The target is an HTH cro/C1-type domain-containing protein from unclassified Desulfobulbaceae.

Target sequence: MNLQTINDINGKAEYVLIPVQVFEALKEQIEDELAGLEAWADQEEDFVNFDPADYVENPVALARIQAQVKQIDLARHMKVTQSYISKLEHADHVSDEAMQKISAALREMRRS

Starting minibinder: SYSIEEAIIEAADFYLELGEILSMRLKIEYDEEEDVNILYLIVDYEVDGEIYRSFLAFDVDLEN

Predicted structure:
């Protein structure tokens, strides 16, 4: 029997869809294993909260992430392609002109 | 393999498509068997008022 999967961003299976009858038949064991996984995550002494600014040096990517703005939405607002935004976020250097346009766009989008 | 920066950007892009990122946590471990560094991320995010958590792993290059 083939089961559908939902993959993470690395292409590895993260979730599997199972029939509800199978889930109900195994419910206690599944719930026990899920509780163990959640306990492991809650006891992640080696995991550190971090500020994206500590690891993201590209000013375009950092500004967008801090603003909680999707790449596609920023691109749509600026009337450019999402590929253009992605290239800026992976560039070693971003011109002052490009950065000023990005900052202005993000400021316009962030207004409540 | 990714740089740490690239991995964080990729994760952020992915979860921003789903909702609002509430927090991210990381640790880096060296896998002696594969001779690679692994960045583990825990991402807490919110979609329509519900909170979710995802676990990610990236092979990373610490030279960047």
């Amino acid at each position: 029997m083939n089961l559908q999967t939902i993959n993470d961003i690395n292409g590895k299976a993260e979730y599997v869809l199972i029939p509800v009858q199978v889930f109900e038949a195994l419910k206690e064991q599944i719930e026990d294993e899920l509780a163990g996984l959640e306990a492991w995550a809650d006891q992640e002494e080696d995991f550190v909260n971090f500020d994206p600014a500590d690891y993201v040096e590209n000013p375009v990517a950092l500004a967008r992430i801090q603003a909680q703005v999707k790449q596609i939405d920023l691109a749509r607002h600026m009337k450019v392609t999402q590929s253009y935004i992605s290239k800026l976020e992976h560039a070693d250097h971003v011109s002052d002109e490009a950065m000023q346009k990005i900052s202005a766009a993000l400021r316009e989008m962030r207004r409540s | 393999s990714y740089s740490i920066e690239e991995a964080i950007i990729e994760a952020a892009d992915f979860y921003l498509e789903l909702g609002e990122i509430l927090s991210m946590r990381l640790k880096i471990e060296y896998d002696e068997e594969e001779d690679v560094n692994i960045l583990y991320l825990i991402v807490d995010y919110e979609v329509d008022g519900e909170i979710y958590r995802s676990f990610l792993a990236f092979d990373v290059d610490l030279e960047n």

All structures and binding effects described here come from computation, and none has been measured.

## Trial 1: E5K

Binder E5, in the first helix, rests against target V56 and E57 and hydrogen bonds to the backbone of E57 and N58. In two words, the prediction for E5K is far worse, so the starting design remains the current lead.

K5 forms a salt bridge with E57, but the backbone bonds vanish, and binder I8 and I9 lose target V56 and A61, respectively. Glutamate can accept hydrogen bonds from backbone amides and lysine cannot, so the swap probably removes an anchor for the helix.

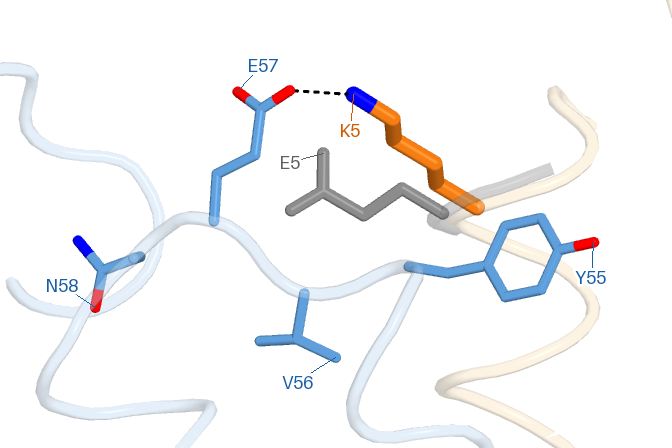
E5K beside target V56, E57 and N58, with the old side chain gray, the new one orange and target residues blue. In every panel, a dashed line is a polar contact in that particular model; the discussion ignores those that don't recur across predictions.

## Trial 2: S23R and L41K

Binder S23, in the first strand, grazes target N49, while L41, in the second, lies against target F50. Against the current lead, this pair likely loses on binding by a wide margin, and it is discarded.

The variant cannot be placed reliably on the target, so its contacts are unknown. A charge beside the F50 ring could be costly, but either swap may be responsible.

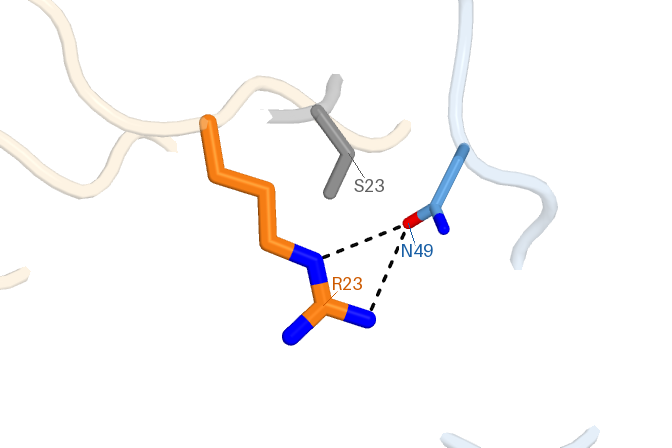
S23R with target N49.

## Trial 3: L26M

Binder L26, in the first strand, pairs its backbone with target V48 and sets its side chain against F50 and Y55. The L26M variant offers no predicted gain or loss in binding, and L26 stays.

M26 keeps all these contacts. The aromatic patch seems equally content with either of these similarly sized hydrophobic residues.

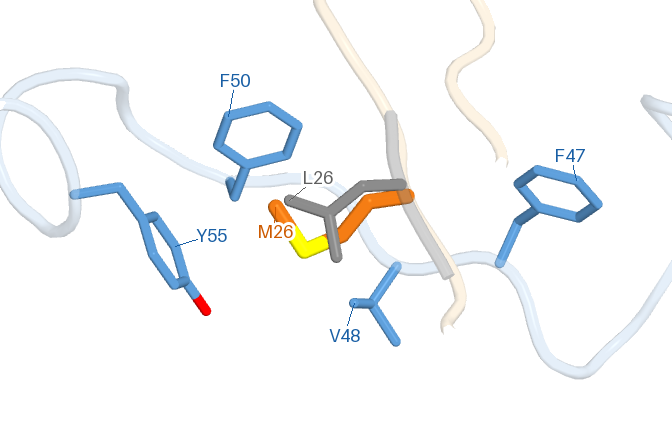
L26M among target V48, F50 and Y55.

## Trial 4: I42R

Binder I42, in the second strand, touches target E44 and F47. Modeling suggests that with I42R the binder gains affinity, and this variant becomes the current lead.

R42 keeps F47 but no longer touches E44. Elsewhere, binder I9 reaches target I65, binder F14 meets target D8, and binder R25 hydrogen bonds to target N49. Arginine's long stem can cover a ring while its charge complements this acidic stretch of the target. It forms no salt bridge, however, so that explanation is tentative.

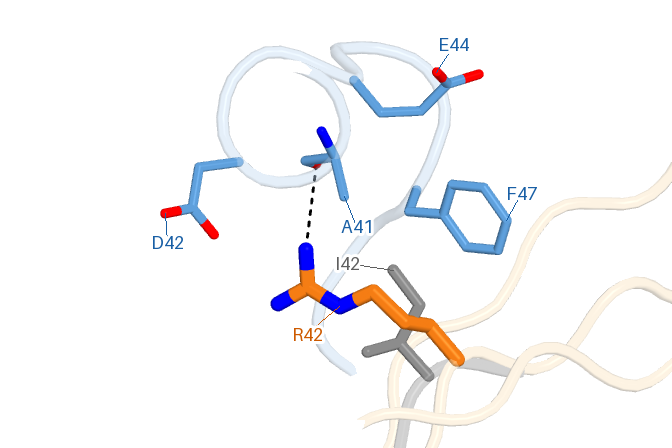
I42R near target D42, E44 and F47.

## Trial 5: K27H

In the current lead, binder K27 of the first strand forms a salt bridge with target E44 and leans on D46 and F47. The predicted binding of K27H is judged equivalent, so lysine is retained.

H27 still touches D46 and F47, but exchanges the salt bridge for a hydrogen bond to the D46 backbone. One polar interaction apparently compensates for the other.

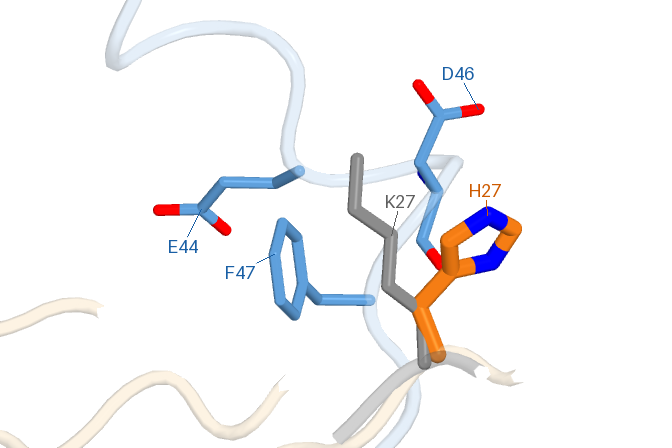
K27H with target E44, D46 and F47.

## Trial 6: E5K

With R42 now present, binder E5 touches target V56 and bonds to the backbone of E57 and N58. In a word, the forecast for E5K is worse, and the swap is set aside.

Lysine again bridges to E57 at the expense of the backbone bonds, and binder I8 and I9 again lose their partners V56 and A61. Attraction between opposite charges seems a poor substitute for a well-seated helix.

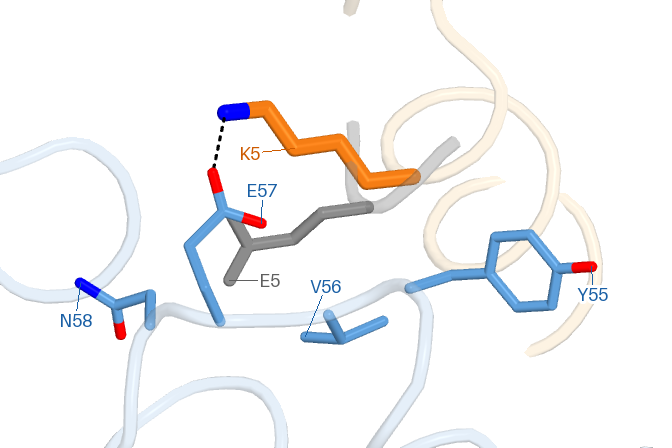
E5K next to target V56, E57 and N58.

## Trial 7: A11M

Binder A11, in the first helix, only brushes target I9. Against the current lead, A11M likely ties on binding and is not adopted.

The binder shifts, leaving M11 in faint contact with target F50. Binder M24 picks up target P52, while binder F14 loses target D8 and I9, and binder S54 loses a hydrogen bond to target E14. The added bulk appears to redistribute contacts without filling a useful pocket.

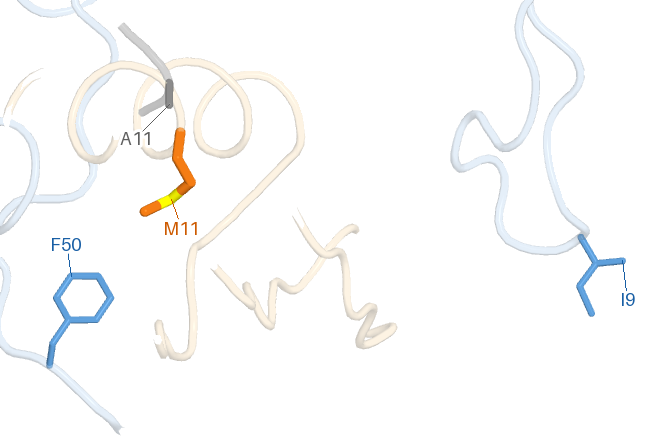
A11M with target I9 and F50.

## Trial 8: R25A

Binder R25 lies along target F47, V48 and N49 and hydrogen bonds to N49. The R25A variant is a keeper: it is predicted to bind better and becomes the current lead.

A25 still touches F47 and N49. The binder repositions, its M24 regains a backbone hydrogen bond with target F50 that the starting design had, and its R42 takes over the bond to N49. Binder I9 loses target I65, and binder S54 loses target E14. Removing a bulky side chain from beside R42 plausibly lets the strand settle against the target loop.

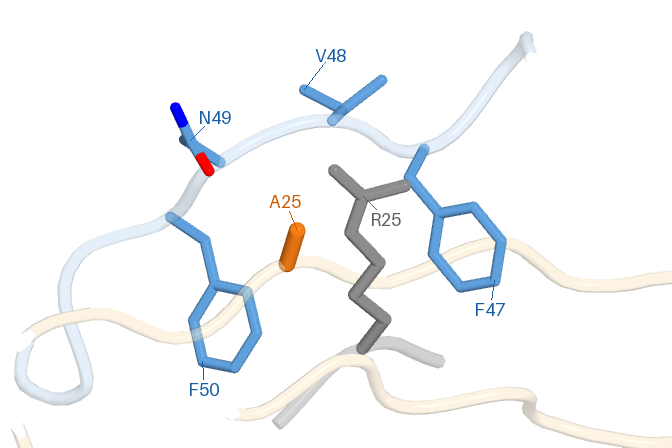
R25A along target F47, V48, N49 and F50.

## Trial 9: L16F and S54A

Binder L16, in the first helix, contacts target Q68, while S54, in the third strand, has no stable partner in the current lead. Modeling suggests that the binder loses affinity with these swaps, and neither is kept.

F16 spreads over target I65, Q68, V69 and K70, A54 finds no lasting contact, and the binder shifts. The ring may nudge the helix out of position, although S54A could also contribute.

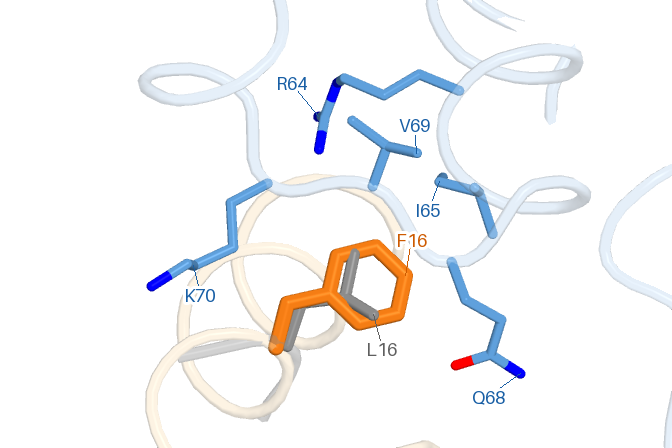
L16F with target I65, Q68, V69 and K70.

## Trial 10: E5K

In the lead carrying R42 and A25, binder E5 sits against target V56 and E57 and bonds to the backbone of E57 and N58. The predicted binding of E5K is judged far worse, so glutamate stays.

The salt bridge to E57 returns, as do the lost backbone bonds and the lost contacts of binder I8 and I9. Improvements in the strands apparently cannot cover for a loosened helix.

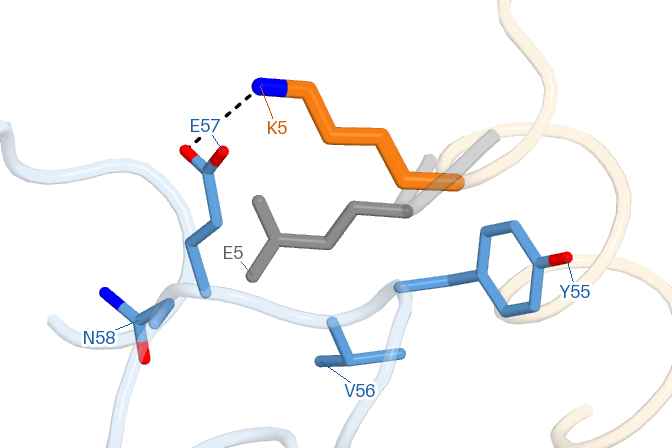
E5K alongside target V56, E57 and N58.

## Trial 11: I8V

Binder I8, in the first helix, nestles among target F50, Y55 and V56. The one-word prediction for I8V is neutral, and the lead keeps isoleucine.

V8, one carbon smaller, holds F50 and V56 but gives up Y55. That contact may be dispensable because binder I4 and L26 also cover the tyrosine.

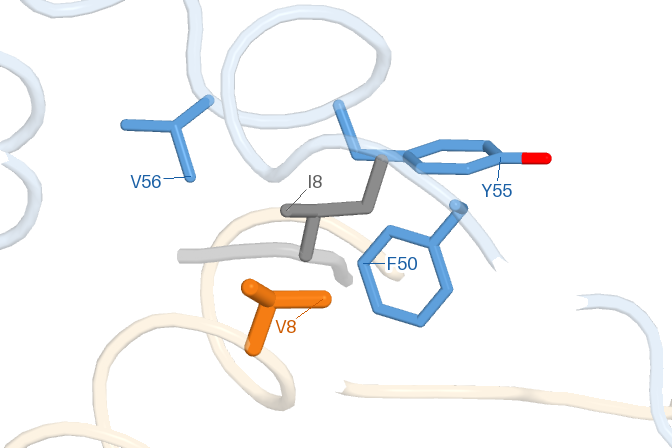
I8V among target F50, Y55 and V56.

## Trial 12: M24I

Binder M24 meets target F50 through both its side chain and a hydrogen bond between backbones. Against the current lead, M24I likely loses heavily on binding and is dropped.

I24 still touches F50, but the backbone bond disappears. Binder L41 also loses F50, and binder R42 loses its bond to target N49. Isoleucine branches close to the backbone and may hold the chains apart where slender, flexible methionine lets them pair.

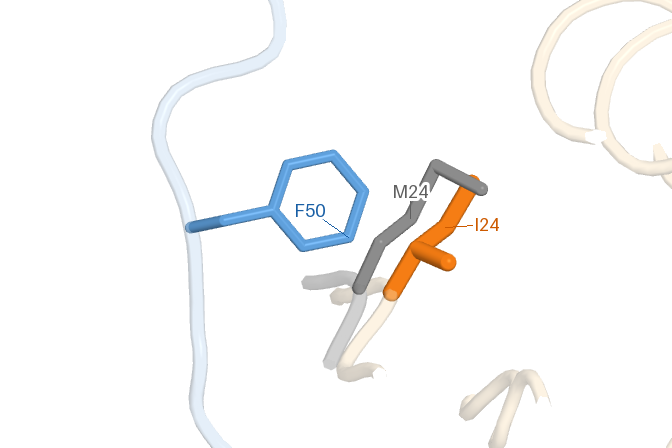
M24I against target F50.

## Trial 13: E10A and D13N

Both positions lie in the binder's first helix. E10 has no persistent target contact, while D13 forms a salt bridge with target R64 but also sits near the like charge of E89. This variant is a keeper, with better predicted binding, and takes over as the current lead.

A10 remains without a partner. N13 hydrogen bonds to R64 and touches target Q71. A neutral amide can engage the arginine without repelling E89, and shedding two negative charges may suit this acidic target generally. Neither swap is tested alone, so the credit cannot be divided.

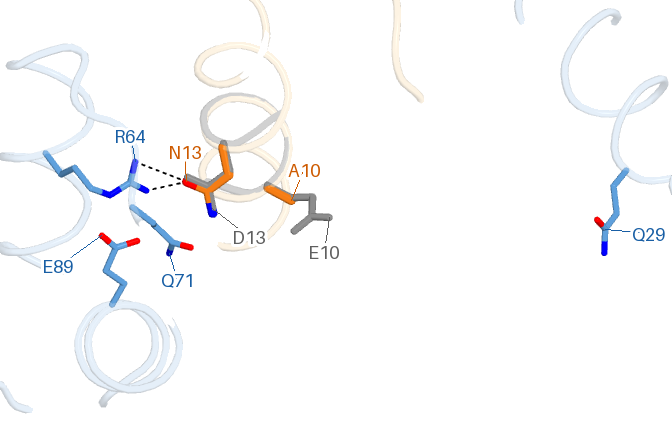
D13N and E10A, shown with target R64, Q71 and E89.

## Trial 14: E5K

On the now less acidic helix, binder E5 still contacts target V56 and E57 and bonds to the backbone of E57 and N58. Modeling suggests that with E5K the binder loses much affinity, and the lead is unchanged.

K5 touches E57 and forms the familiar salt bridge, and binder E17 gains another with target K70. Yet the backbone bonds go, along with contacts from binder I8, I9 and N13. Even added charge pairs seem unable to replace the glutamate anchor.

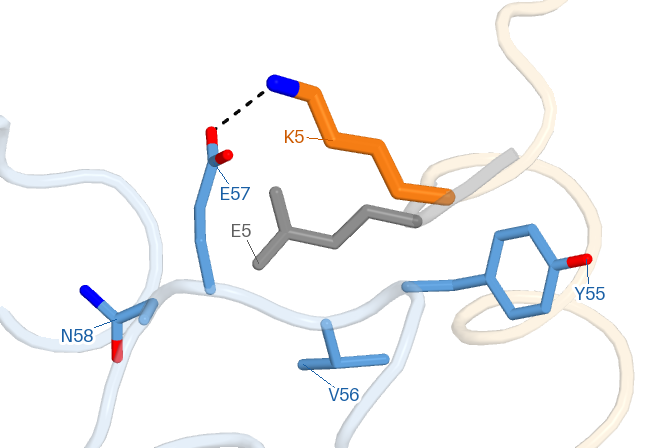
E5K with target V56, E57 and N58.

## Trial 15: L16I

Binder L16 rests against target Q68. The predicted binding of L16I is judged worse than that of the current lead, so leucine remains.

I16 reaches target I65, Q68 and K70, but binder I8 loses target V56 and binder N13 loses target Q71. As with phenylalanine, more contacts at this position bring no benefit. Leucine's shape may simply seat the whole helix better.

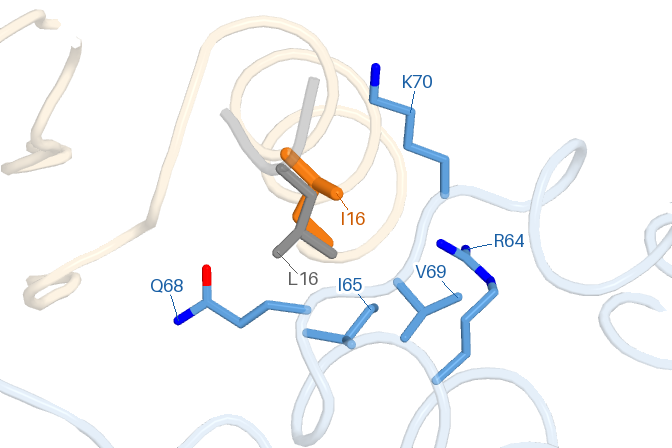
L16I near target I65, Q68 and K70.

## Trial 16: I4V and I9T

In the first helix, binder I4 touches target Y55, and binder I9 touches target V56 and A61. In a word, the pair is predicted to be worse, and it is not carried forward.

V4 keeps Y55, but T9 only skims target V56 and I65. Binder I8 also loses V56, and N13 loses Q71. A smaller, polar residue on this hydrophobic patch is a plausible cause, though I4V may share the blame.

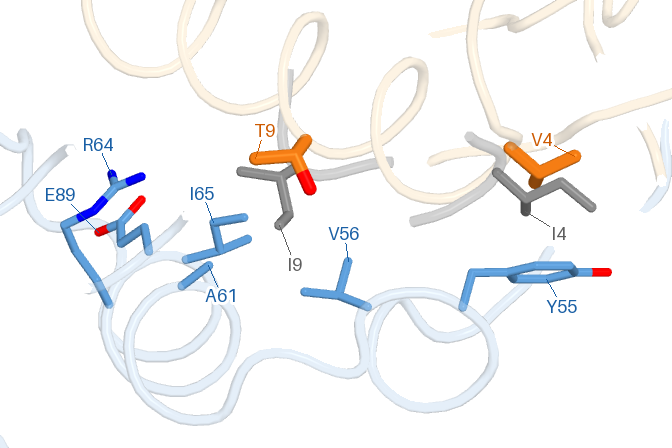
I4V and I9T with target Y55, V56, A61 and I65.

## The resulting design

The best design comes from trial 13 and carries I42R, R25A, E10A and D13N. It is predicted to bind far better than the starting design, with a confidently modeled interface.

Final sequence: SYSIEEAIIAAANFYLELGEILSMALKIEYDEEEDVNILYLRVDYEVDGEIYRSFLAFDVDLEN

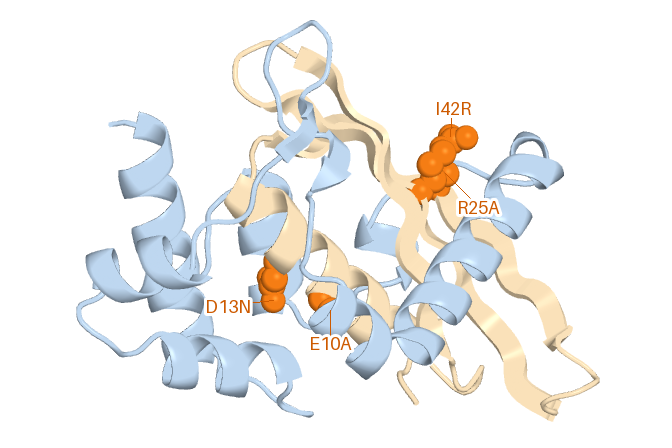
The final complex, with the target pale blue, the binder pale orange and the side chains that differ from the start as orange spheres.

## What this target wants

The predictions favor a binder strand that pairs with the target backbone at V48 and F50, through binder positions 26 and 24. Methionine is favored over isoleucine at 24, while leucine or methionine serves at 26. Small alanine at 25 works well beside arginine at 42, which covers target F47 and bonds to N49. Position 27 accepts lysine or histidine.

Along the helix, they favor glutamate at 5 to grip the backbone of target E57 and N58. Hydrophobic residues at binder 4, 8 and 9, together with L26 and L41, cover target F50, Y55, V56 and A61, with valine tolerated at 8. Leucine is preferred at 16, facing target Q68. Neutral asparagine at 13, near target R64 and E89, is favored in combination with alanine at 10.

The predictions argue against lysine at 5, isoleucine at 16 or 24, and the pairs S23R with L41K, L16F with S54A, and I4V with I9T. On this target, preserving backbone hydrogen bonds and hydrophobic fit appears to matter more than adding salt bridges or extra contacts.